Interviewer: A phenylalanine in a target loop sits against several of our nanobody's side chains. The target is a HicB-like antitoxin domain protein from Bacteroidota: MKKIIATLEWSKDGYGIWFEEFPNVFSFAHTIEEAKIKSKEVIEFSFEDENKKPAWLEKGFEIAIRFDTAGLLNYYQHIFTKRALSKVTGVNESLLSQYAMGVKKPGPKQRNKIEKGIHNLSRELQSISLV

The starting nanobody, numbered sequentially along its chain, is: QVQLVESGGGLVQAGGSLRLSCAASGFTFSEQASHWYRQAPGKEREWVAAIMPGGGSTHYADSVKGRFTISRDNAKNTVYLQMNSLKPEDTAVYYCNVLWWGSDTPLKRYWGQGTQVTVSA

The predicted pose of the binder on its target:
Amino acid sequence: MKKIIATLEWSKDGYGIWFEEFPNVFSFAHTIEEAKIKSKEVIEFSFEDENKKPAWLEKGFEIAIRFDTAGLLNYYQHIFTKRALSKVTGVNESLLSQYAMGVKKPGPKQRNKIEKGIHNLSRELQSISLV
Amino acid sequence: QVQLVESGGGLVQAGGSLRLSCAASGFTFSEQASHWYRQAPGKEREWVAAIMPGGGSTHYADSVKGRFTISRDNAKNTVYLQMNSLKPEDTAVYYCNVLWWGSDTPLKRYWGQGTQVTVSA
């Protein structure tokens, strides 16, 4: 199954969506669910009048979500405080705030720490049972 | 009703600069990517640049990277294209464009009337 990466970029009004594979195609959404739906629609629309259509368009394709770091931090800000994320990721709270505001951009090491910390939490949460 | 009105075109010598404007109305401007396209005589319309909602990232065709800058002013519902180091091959009618869902219609592209840019040698 073809996967198309949709990059979600944060703004105060929602998330702009762009696609590296389709540099002239864009969309907008407020949630990940909406982003997947609208991304499929605009990609299909971009081929509506094309003589040459890729085979994956009819076979089906999936949308994979990619955030910039600011987008991730702002998307989940009402679930996690910066302090909580600092504990989960090992990244300094002040630095996380700077990433969320766009004042600083993380390098590869800091992006990896953030991503790994969130993935570790996800695995831990999946293993929990209540009595 | 969606409306897009381009302005700022004209005649300029090679190496010169122009700034195009596109005034928008009739849709939620802050939630839409805005685009510039151009069409030279006898050629197909070609994508030039786009700017993401909320003054976000900018994207450019390879032929204009480093020379053109797209920007937006959400308070004025206006998109700009600053064109520097102009070349004769930049001669074209320039159009702004948005995608928008109308209340009763499916996803549709909306175009302005265009503004002529002519770059003399």

What surrounds that ring?

Designer: Target F26 meets binder A33, H35, A50, M52 and H59, while CDR3 leans on target K38 and F45. All structures and outcomes here are computed predictions, unchecked by experiment.

Interviewer: In which direction do the binder mutations M52Q, S57F and L107N together push binding?

Designer: Downward, by prediction. M52 packs against target G16, I17, W18 and F26, S57 hydrogen-bonds to target E9, and L107 touches target F45. The variant has no reliable pose, and the blame can't be divided.

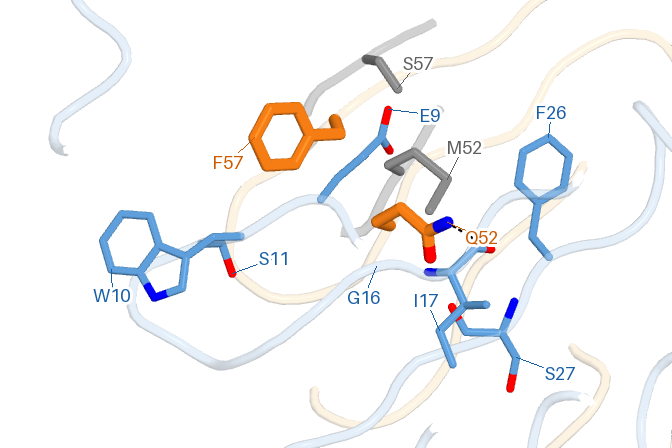
M52Q and S57F near target E9, I17 and F26, with old side chains gray, new ones orange and target residues blue. Each close-up shows one of several predicted models, with close polar atoms joined by dashes; some don't hold up in repeat predictions, and the text doesn't count them.

Interviewer: Assume A33I, S103P and L107D are introduced. Is binding predicted to drop?

Designer: No, it's predicted to rise, making this the running best. In CDR1, the larger I33 keeps target F26 and adds S27. The pose shifts: CDR3 leaves target F45, and binder W101 gains target F28. Neither P103 nor D107 makes steady contact, and no single mutation can claim the credit.

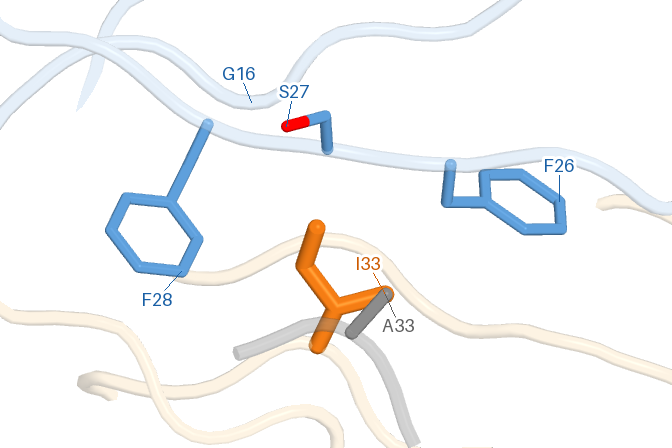
A33I beside target F26, S27 and F28.

Interviewer: Suppose someone swaps in M52F alone. Is that an upgrade?

Designer: No, a large predicted downgrade, with no dependable pose. CDR2's flexible methionine fits against target G16, I17, W18 and F26. A rigid ring probably can't follow that contour, although it is also hydrophobic.

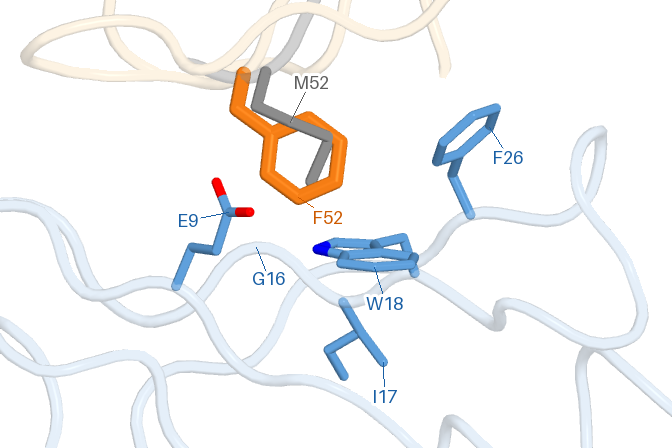
M52F among target G16, I17, W18 and F26.

Interviewer: Which way do P53I, G56D and W100A push binding?

Designer: Sharply downward in the prediction, leaving the pose uncertain. Binder P53 rests on target S11, G56 grazes target E9, and W100 has no steady contact. Losing proline and glycine could reshape CDR2, and aspartate could repel E9.

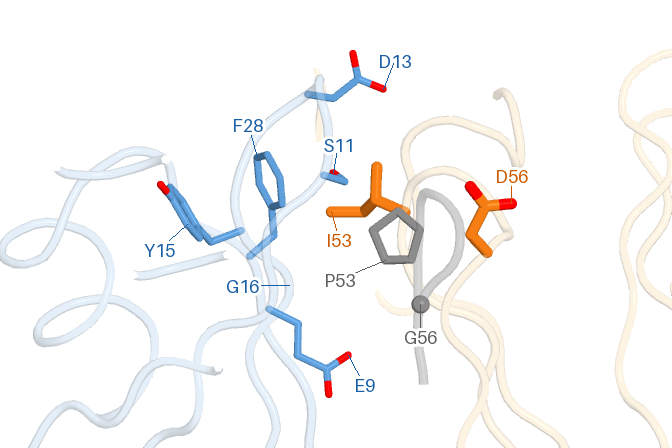
P53I and G56D near target E9, S11 and G16.

Interviewer: With P53T, L99F and D107S, is binding predicted to drop?

Designer: Yes, steeply, and no trustworthy pose emerges. Binder P53 is again taken from target S11, while L99 only brushes target F26 and S27, and D107 has no steady partner. Those light contacts don't explain so large a loss.

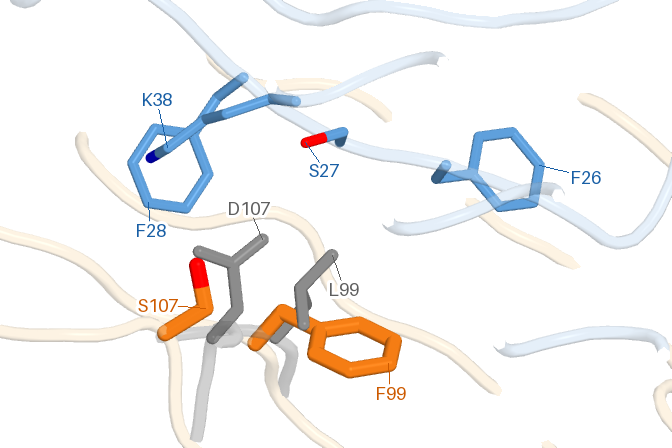
L99F and D107S, overlaid on the earlier pose, near target F26, S27, F28 and K38.

Interviewer: Would G54Q, H59F and W101V be an upgrade?

Designer: No, a major predicted downgrade, without a credible pose. Binder G54 skims target S11, H59 lies against target W18 and F26, and W101 against target F28. Any of these mutations could be responsible.

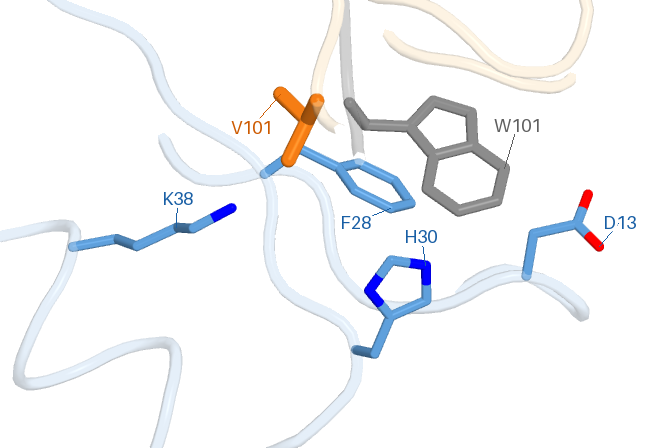
W101V near target D13, F28, H30 and K38.

Interviewer: Where does W101S alone send binding?

Designer: Strongly upward, the prediction says, and it becomes the running best. Tryptophan simply packs on target F28. Serine hydrogen-bonds to F28's backbone and to target K38, and its own backbone bonds to target H30. Binder E31 also gains hydrogen bonds with target S11 and K12, though I33 loses target S27. A small polar side chain apparently lets CDR3 settle against the target's strand.

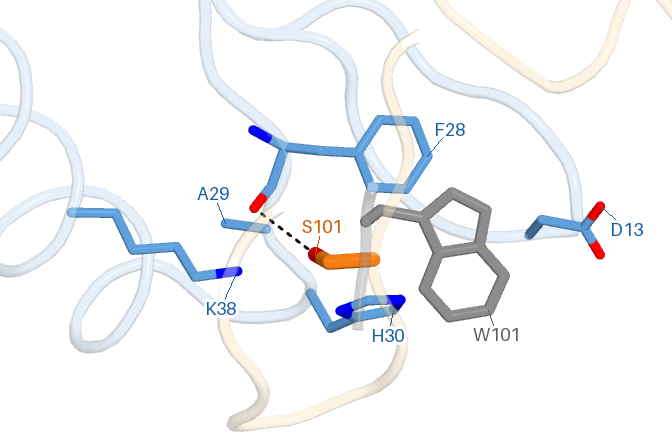
W101S beside target F28, H30 and K38.

Interviewer: Assume S57F comes in by itself. Is binding predicted to drop?

Designer: Yes, a long way. Binder S57 hydrogen-bonds to target E9 through both side chain and backbone, whereas phenylalanine merely leans on it. Binder E31 loses its bonds to target S11 and K12 too. Some packing appears elsewhere, but a ring seems a poor partner for that carboxylate.

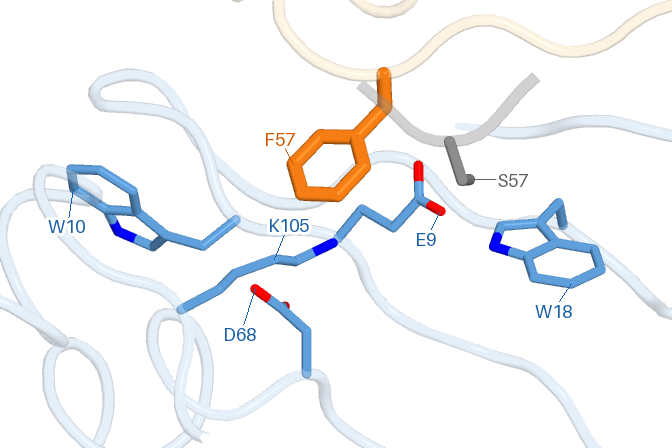
S57F near target E9, W10 and W18.

Interviewer: Suppose we take I33A, G56S and L99G. An upgrade?

Designer: No, a big predicted downgrade, with the pose unresolved. Binder I33 now covers target G16, F26 and F28, and L99 covers target F26, S27 and F28. Shrinking both plausibly hollows out the hydrophobic center, though G56S, beside target E9, may contribute.

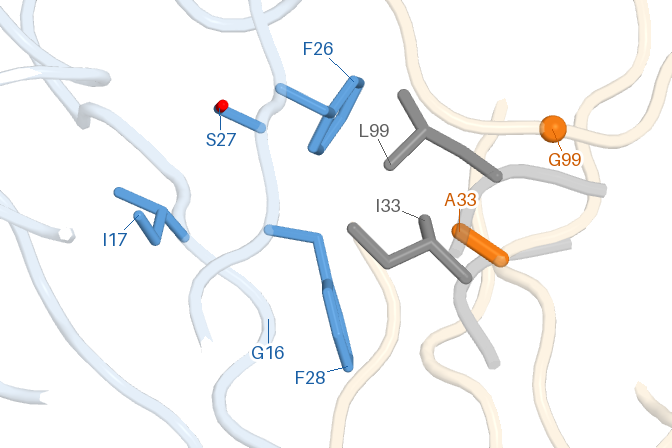
I33A and L99G facing target F26, S27 and F28.

Interviewer: In which direction does S101Y push binding?

Designer: Far downward, as modelled. Tyrosine packs against target F28 and H30 but forfeits serine's hydrogen bonds, and binder E31 loses some of its own. As with tryptophan, bulk here seems to obstruct close polar pairing, even with a hydroxyl attached.

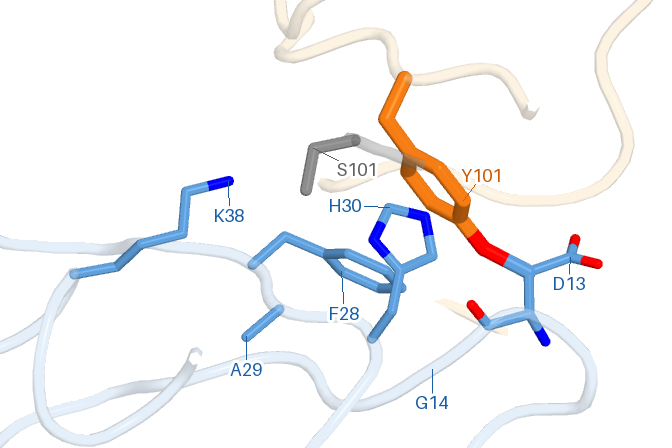
S101Y near target F28, H30 and K38.

Interviewer: Assume G102S is introduced. Is binding predicted to drop?

Designer: No, it's predicted to stay about level, so the running best is unchanged. Glycine lightly touches target H30, E34 and K38, and serine just H30 and E34. This CDR3 position apparently has room for a small side chain but gains nothing from serine.

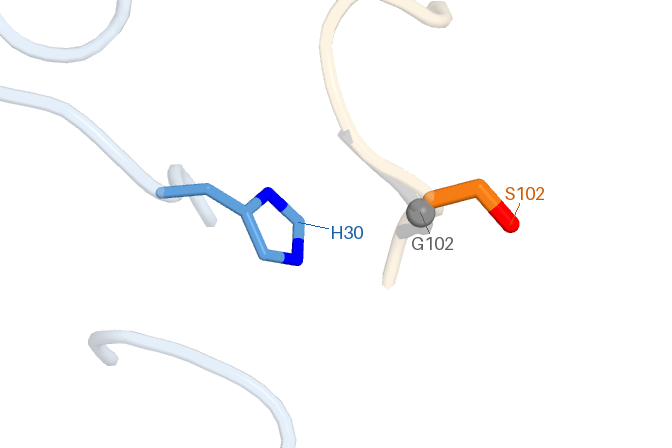
G102S beside target H30.

Interviewer: Would swapping in M52F, S57D and P103A be an upgrade?

Designer: No, a severe predicted downgrade, with no convincing pose. Binder M52 loses its fit around target W18 and F26, S57's bonds to target E9 give way to a like charge, and P103 no longer offers its ring to target H30. M52F is already damaging alone in an earlier design, so the others are hard to judge.

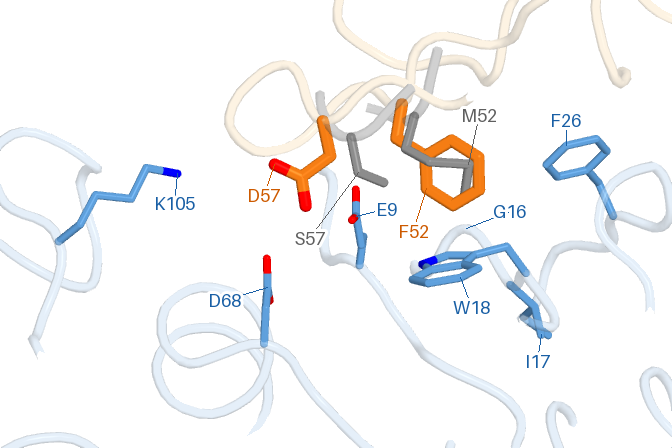
M52F and S57D near target E9, W18 and F26.

Interviewer: Which way does I33N move binding?

Designer: Well downward, by prediction. Asparagine gains a hydrogen bond to target S27's backbone but surrenders isoleucine's packing on target G16, F26 and F28. Binder E31's bonds to target S11 and K12 vanish too. This aromatic patch seems to prefer hydrophobic cover.

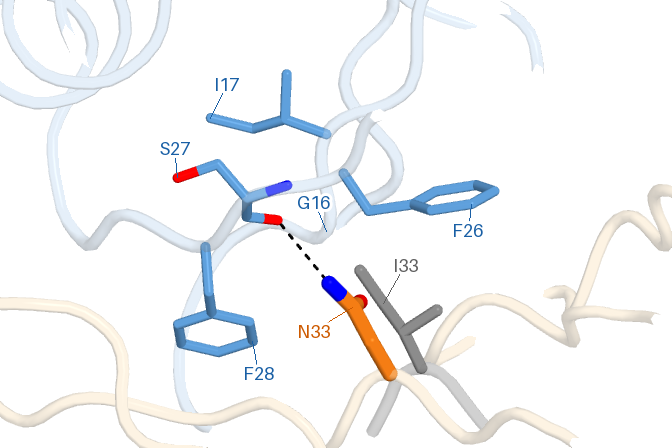
I33N among target G16, F26, S27 and F28.

Interviewer: With D104E, is binding predicted to drop?

Designer: Yes, clearly. Binder D104 makes a backbone hydrogen bond to target E34 despite their like charges. Glutamate has no steady contact, and binder E31 loses its backbone bond to target S11. With charge unchanged, the extra length may be unsettling the loop.

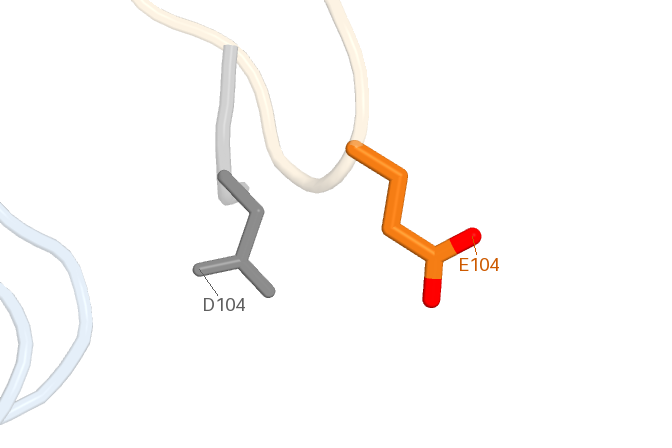
D104E, with the old binder overlaid on the new pose and no target residue near enough to draw.

Interviewer: Suppose someone swaps in H59I, T105E and D107L. Is that an upgrade?

Designer: No, a heavy predicted downgrade, and the pose is in doubt. Binder H59 packs against target W18 and F26, and T105's backbone bonds to target K38. D107 now forms a salt bridge with K38 and hydrogen bonds to target S27 and F28's backbone. Leucine's side chain can do neither, but its share of the loss isn't isolated.

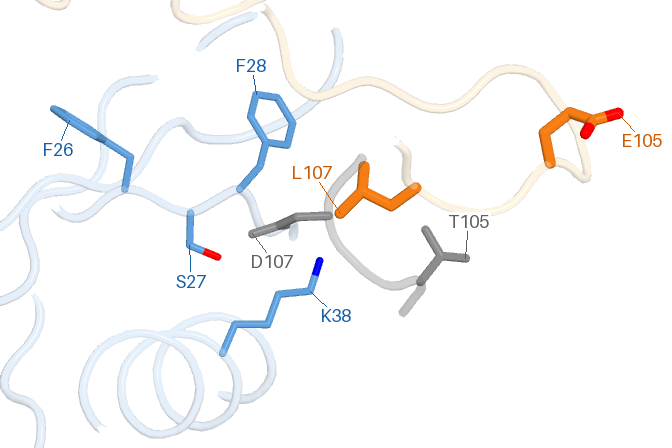
D107L and T105E, overlaid on the earlier pose, near target S27, F28 and K38.

Interviewer: Which design comes out best overall?

Designer: The one carrying A33I, W101S, S103P and L107D, predicted with a confident interface to bind far better than the start: QVQLVESGGGLVQAGGSLRLSCAASGFTFSEQISHWYRQAPGKEREWVAAIMPGGGSTHYADSVKGRFTISRDNAKNTVYLQMNSLKPEDTAVYYCNVLWSGPDTPDKRYWGQGTQVTVSA

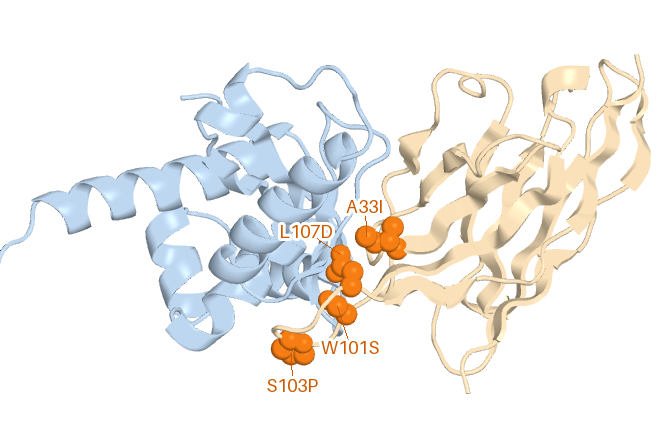
The final complex, with target pale blue, binder pale orange and side chains differing from the start as orange spheres.

Interviewer: What does this target want from a binder?

Designer: The predictions favor hydrophobic cover over target W18, F26 and F28, with polar pairing around it. On the binder, that means isoleucine at 33 and flexible methionine at 52, supported by H35, W47, H59 and L99. Serines at 57 and 101 supply hydrogen bonds, to target E9 and to target F28, H30 and K38 respectively. Binder E31 pairs with target S11 and K12, D104 with target E34, and D107 with target K38, though E31 is never varied and D107 never alone. The predictions argue against aromatic rings at binder positions 52, 57 and 101, asparagine at 33, and a longer acid at 104.